The site on TonB, an energy transducer from Rhodanobacteraceae, posed a mixed chemical problem. A short helix and nearby loops placed hydrophobic side chains next to charged ones and exposed backbone, so a binder had to cover the greasy parts without stranding polar groups away from water.

Target sequence: MSVAATPTPPAPPAAPVDIAPSQDISYNNRQPPRYPISAVRQHQQGTVYLLVLVSPDGSVQDVKVDQSSGYRDLDRAAIEAARKWKFNPGSQDGKPVGGWVKVPVQFKLSDLGF

Starting nanobody (VHH): EVQLVESGGGLVQPGGSLRLSCAASGVTLSNSDAGWFRQAPGKGREFVATHEYYGGEWRTNYADSVKGRFTISRDNAGNSVYLQMNSLRAEDTAVYYCLFDLKYGDGSNPPGNYWGQGTQVTVSS

All structures and mutation effects here came from computation, and none was measured at the bench. Residues are numbered sequentially along each chain, without an antibody numbering scheme. Each variant was made from the best design so far, called the parent, and compared with it.

## Variant 1: D101G

Asp101 in the binder's CDR3 formed a salt bridge with target Arg34, hydrogen-bonded to the backbone of target Ile37, and packed against both. Replacing it with glycine was expected to hurt badly. No reliable binding pose emerged, probably because glycine has no side chain to make either polar contact.

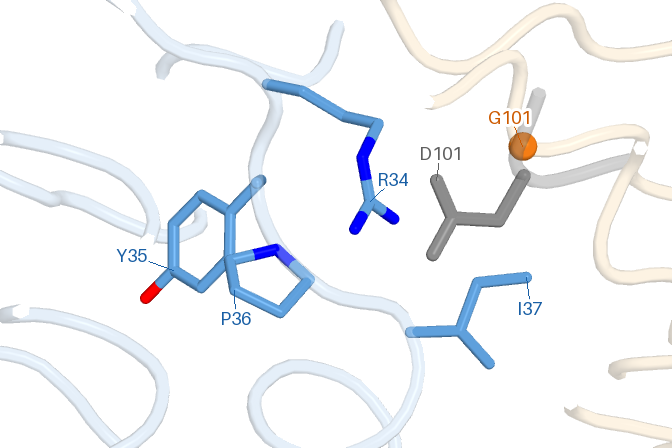
D101G beside target Arg34, Tyr35, Pro36 and Ile37, with the old side chain in gray, the new residue in orange and the target in blue. Only one of the repeated predictions is pictured each time, with dashes for its possible hydrogen bonds; the text goes by what most predictions agree on, which may be fewer bonds.

## Variant 2: G112Y

Gly112 in CDR3 only grazed target Arg34. Tyrosine here was expected to help, and this variant became the parent. The new side chain lay against target Pro32. Aromatic rings pair well with proline, so the gain plausibly came from covering surface that glycine could not reach.

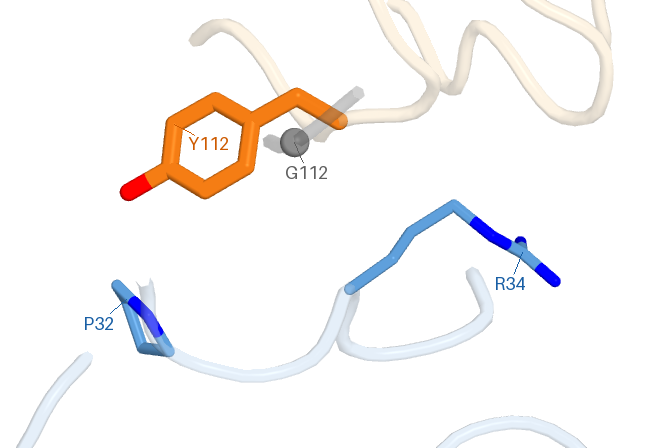
G112Y with target Pro32 and Arg34.

## Variant 3: L102K

Leu102 in CDR3 made only marginal contact with target Arg34. The change to lysine was expected to hurt, so the parent stayed. Lys102 was just as peripheral, while binder Asp101 picked up packing against target Pro36. These contacts did not explain the loss.

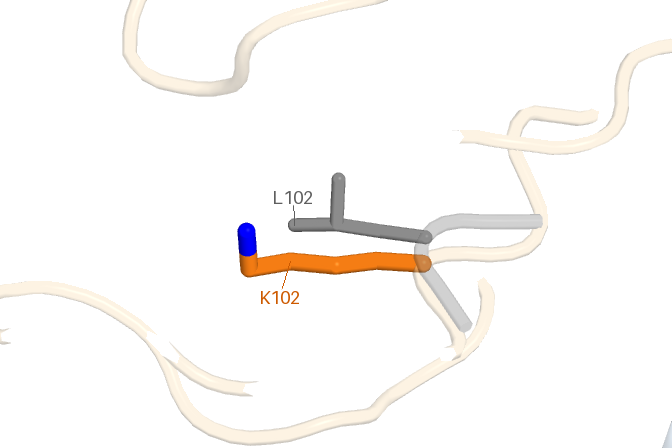
L102K, with no target residue near enough to draw.

## Variant 4: L99M, P111I and N113W

In CDR3, Leu99 rested on target Ile37, Pro111 brushed target Arg34 and Lys84, and Asn113 packed against target Tyr35 and hydrogen-bonded to its backbone. Together, the mutations were expected to hurt a great deal.

Met99 still met Ile37, Ile111 had no stable contact, and Trp113 lay against target Tyr35 and Leu112 without the backbone hydrogen bond. Losing that bond may have outweighed the added packing, though no mutation was isolated.

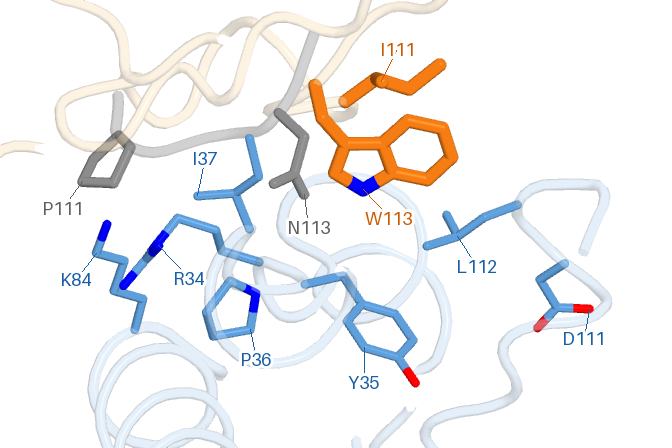
N113W and P111I, with target residues including Arg34, Tyr35, Lys84 and Leu112.

## Variant 5: D33L, T50R and L99R

Asp33 in CDR1, Thr50 in CDR2 and Leu99 in CDR3 all converged on target Ile37. This combination was expected to hurt severely, and the binder could not be placed with confidence. Two long, charged arginines probably fitted poorly around a hydrophobic side chain, particularly with target Arg41 nearby.

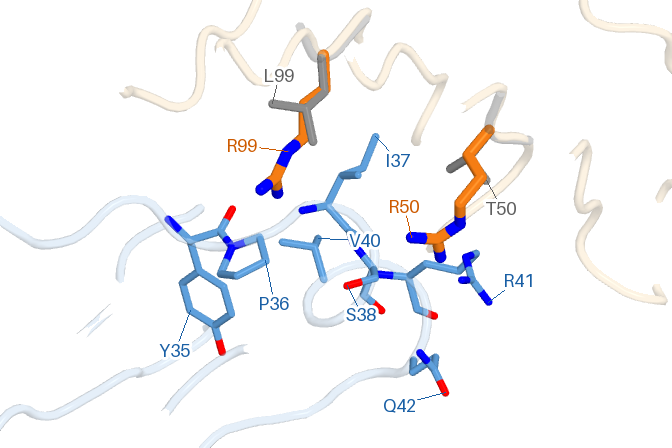
T50R and L99R overlaid on the parent's pose, with target residues including Ile37, Val40 and Arg41.

## Variant 6: D33N

Binder Asp33, which touched target Ile37, was exchanged for its neutral amide counterpart. That was expected to hurt. Asn33 kept the same contact, so packing offered no explanation. One possibility is that the negative charge had complemented the site's arginines from a distance.

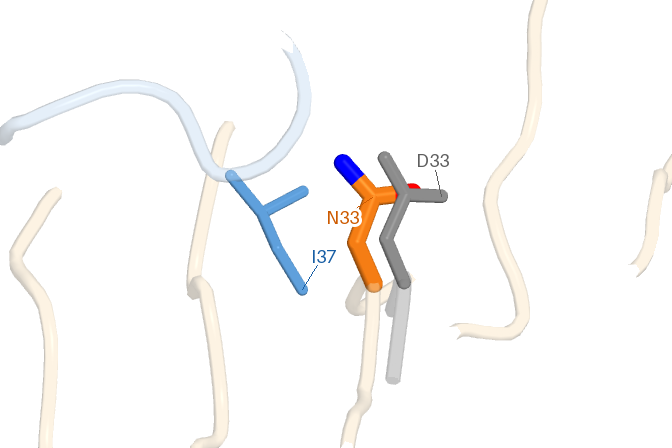
D33N next to target Ile37.

## Variant 7: G35K, K103A and P111V

Gly35 in CDR1 scarcely reached target Ile37. In CDR3, Lys103 leaned on target Arg34, and Pro111 skimmed target Arg34 and Lys84. The three mutations were expected to hurt substantially, and no dependable pose was found. A lysine replacing glycine so near Ile37 may have crowded the interface, but the other mutations could also have contributed.

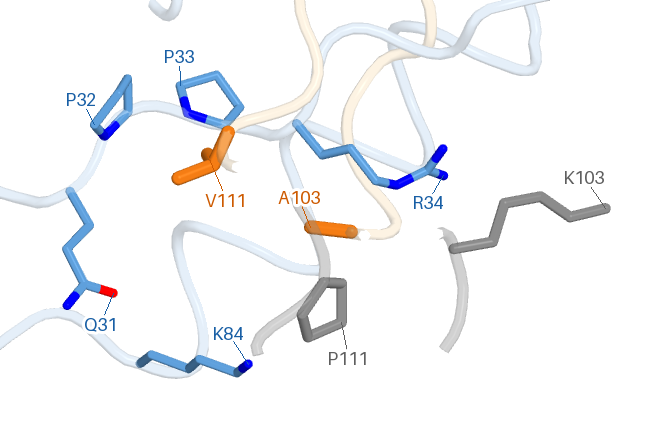
K103A and P111V superimposed on the parent's pose, with target residues including Pro32, Arg34 and Lys84.

## Variant 8: T28D, N31G and L102K

Thr28 and Asn31 in CDR1 had no lasting contact with the target, and Leu102 in CDR3 just grazed target Arg34. This set was expected to help, and all three mutations joined G112Y in the new parent.

None of the new residues gained a contact, leaving the improvement unexplained. Since L102K alone had been unfavorable in the same parent, one or both CDR1 mutations presumably offset or altered its effect, perhaps through loop shape or charge balance.

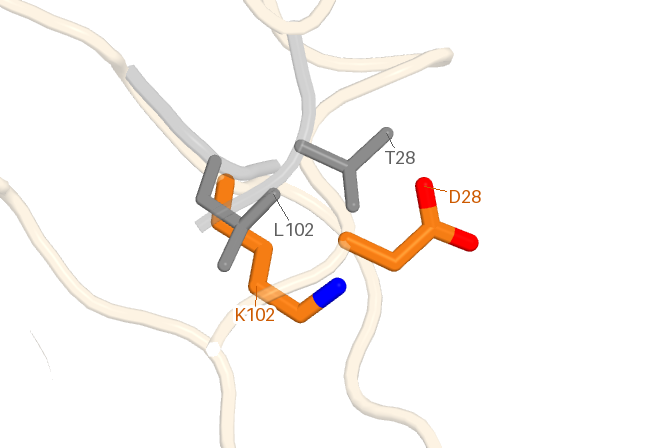
L102K and T28D, with no target residue within drawing range.

## Variant 9: N109Y

Asn109 in CDR3 had no consistent partner on the target. Tyrosine was expected to make little difference, and the parent was retained. The ring found no partner either, suggesting that it sat too far from a useful surface to add packing.

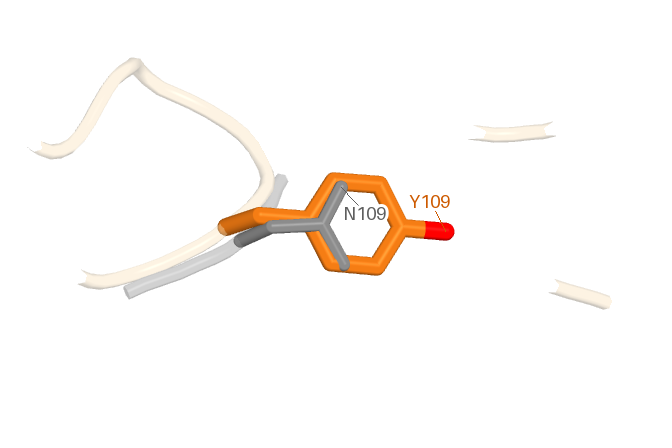
N109Y, with no target residue close enough to show.

## Variant 10: Y54F, L99I and D101G

Tyr54 in CDR2 lightly touched target Arg41, and binder Leu99 sat against target Ile37. Binder Asp101 held its salt bridge to Arg34 and its hydrogen bond to the Ile37 backbone, and in this parent also contacted target Pro36.

The mutations were expected to hurt heavily, and the model gave no trustworthy pose. D101G had done the same to the starting design, making it a likely cause and obscuring the effects of the two conservative changes.

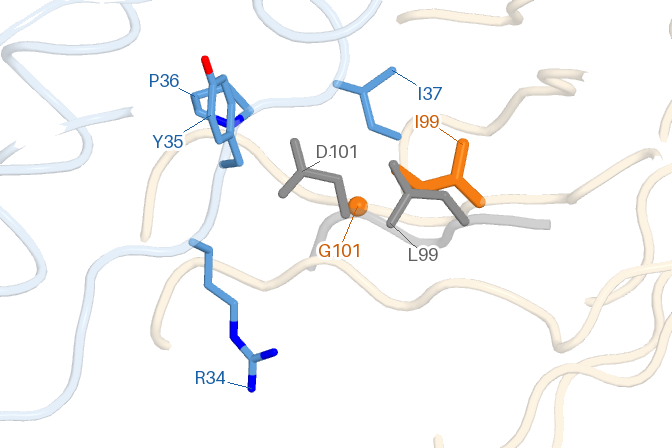
D101G and L99I with target Arg34, Tyr35, Pro36 and Ile37.

## Variant 11: D33S, E52I and D101N

Binder Asp33 touched target Ile37, while Asp101 engaged the target from Arg34 to Ile37. Glu52 in CDR2 packed against target Ile37 and Ser38 and formed a salt bridge with target Arg41. Neutralizing all three acids was expected to hurt greatly. No convincing pose remained, plausibly because both target arginines had lost their charged partners at once.

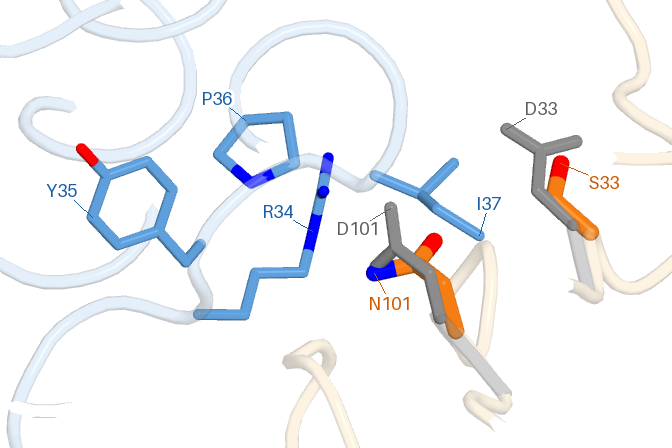
D101N and D33S placed on the parent's pose, beside target Arg34 through Ile37.

## Variant 12: E52R, D101F and P111L

Binder Glu52 and Asp101 paired with target Arg41 and Arg34, respectively, and binder Pro111 now packed against target Lys84. These substitutions were expected to hurt badly, leaving the binding pose uncertain. Arg52 would put a positive charge opposite Arg41, and Phe101 could not form a salt bridge. Either seemed a plausible cause, and the role of P111L was unresolved.

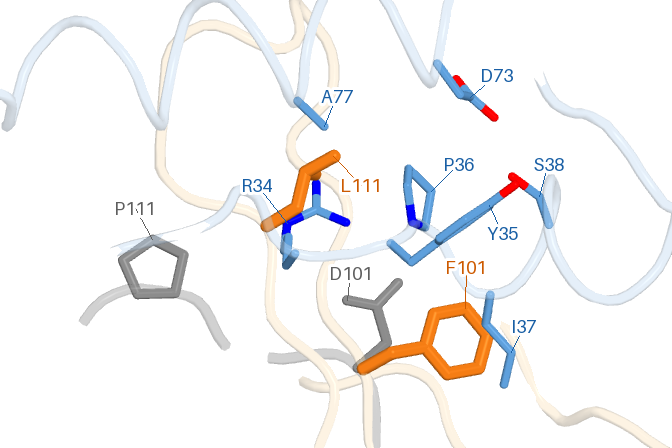
D101F and P111L overlaid on the parent's pose, with target residues including Arg34, Ile37, Asp73 and Ala77.

## Variant 13: D101F

This mutation changed only binder Asp101, with its two polar bonds and its packing against target Arg34, Pro36 and Ile37. Phenylalanine alone was expected to hurt severely. The complex could not be modelled confidently. A ring can stack on arginine or proline, but here it apparently could not stand in for a small, charged hydrogen-bond acceptor.

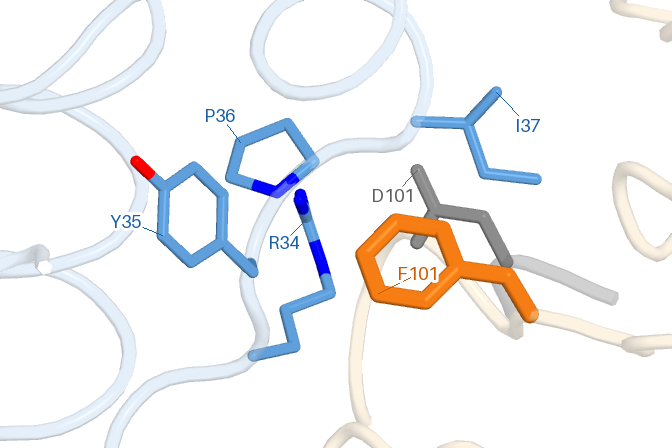
D101F with target Arg34, Tyr35, Pro36 and Ile37.

## Variant 14: G107S

Gly107 in CDR3 made no persistent contact with the target. The expected effect of serine was essentially neutral, and it was not carried forward. Ser107 also stayed out of the interface, so this part of the loop seemed to tolerate a small side chain without profiting from it.

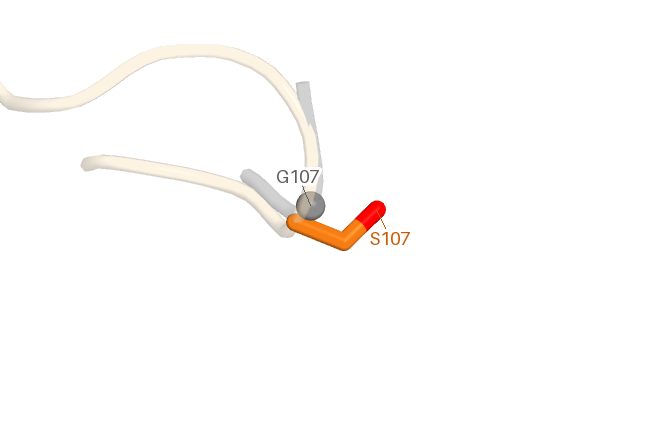
G107S, with no target residue near enough to appear.

## Variant 15: E52Y, L99M and K103Y

Binder Glu52 supplied the salt bridge to target Arg41, Leu99 contacted target Ile37, and Lys103 lay along target Arg34. Changing them together was expected to hurt a great deal, and no reliable pose resulted. Loss of the Arg41 salt bridge was a reasonable suspect, although the bulk of two new rings or the methionine could also have mattered.

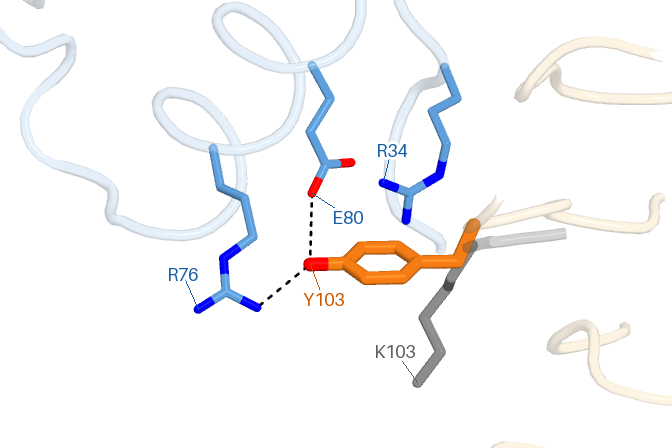
K103Y with target Arg34, Arg76 and Glu80.

## Variant 16: D101N

Binder Asp101, the partner of target Arg34 and the Ile37 backbone, was replaced by asparagine, which has nearly the same shape but no charge. The swap was expected to hurt greatly.

Asn101 still packed against Ile37 and hydrogen-bonded to Arg34 and to the backbones of target Tyr35 and Ile37. However, the salt bridge was gone, along with the packing against Arg34 and Pro36. This was the clearest sign that the charge itself mattered, since neutral hydrogen bonds apparently could not compensate.

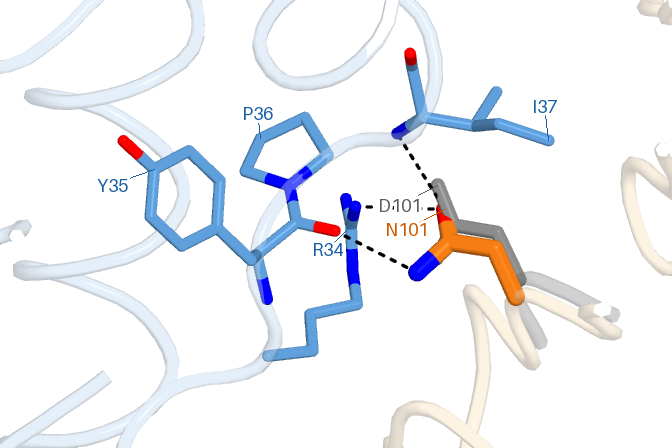
D101N alongside target Arg34, Tyr35, Pro36 and Ile37.

## Variant 17: D101Y, P110Y and P111A

In CDR3, Asp101 bridged target Arg34 and the Ile37 backbone, Pro110 brushed target Lys84, and Pro111 packed against that lysine. The combination was expected to hurt heavily, and no pose could be assigned with confidence. Losing Asp101 was probably enough, though removing two prolines may also have loosened the loop.

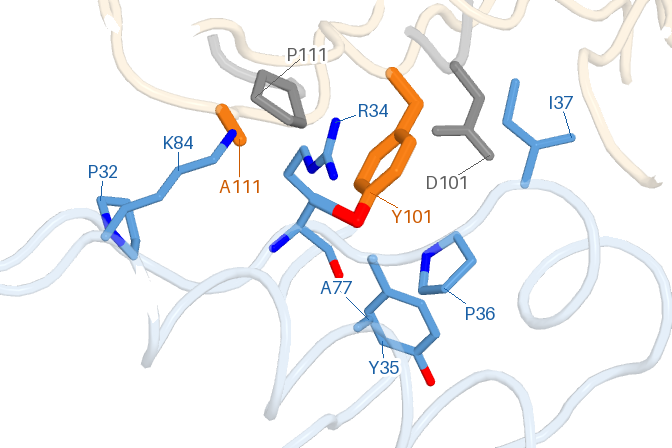
D101Y and P111A, with target residues including Arg34, Ile37 and Lys84.

## The final design and what the site favored

The best design was variant 8, carrying T28D, N31G, L102K and G112Y. Together these were expected to help greatly relative to the start, although the predicted interface was only moderately confident.

Final sequence: EVQLVESGGGLVQPGGSLRLSCAASGVDLSGSDAGWFRQAPGKGREFVATHEYYGGEWRTNYADSVKGRFTISRDNAGNSVYLQMNSLRAEDTAVYYCLFDKKYGDGSNPPYNYWGQGTQVTVSS

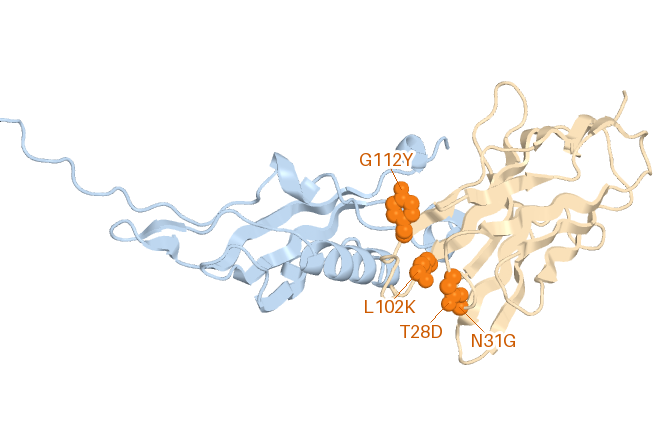
The final complex, with the target in pale blue, the binder in pale orange and the side chains that differ from the start as orange spheres.

Above all, the predictions favored aspartate at binder position 101, where one short side chain paired with target Arg34 and bonded to the Ile37 backbone. Glycine, phenylalanine and asparagine each carried a large predicted penalty alone. Binder Glu52 provided a second acid, opposite target Arg41, and Asn113 provided a hydrogen bond to the target's Tyr35 backbone. Both looked worth keeping, though they were only mutated in combinations.

Target Ile37 was the hydrophobic center, surrounded by binder Phe37, Thr50 and Leu99 along with the acids at 33, 52 and 101. The predictions preferred aspartate to asparagine at 33 even without a salt bridge. In the binder's framework, Phe37, Arg45 and Trp115 covered target Phe114, while Phe47 and Asn61 lay against target Arg41, but none of these five was varied.

The predicted gains came from the periphery. Tyrosine was favored over glycine at binder position 112, although its contact with target Pro32 was not among those of the final model, and the CDR1 mutations were favored only as a set with L102K. Overall, the predictions favored keeping acids opposite the target's arginines and uncharged residues at binder positions 35, 50 and 99. They argued against crowding Ile37 with lysine or arginine, or trading a salt bridge or backbone hydrogen bond for extra bulk.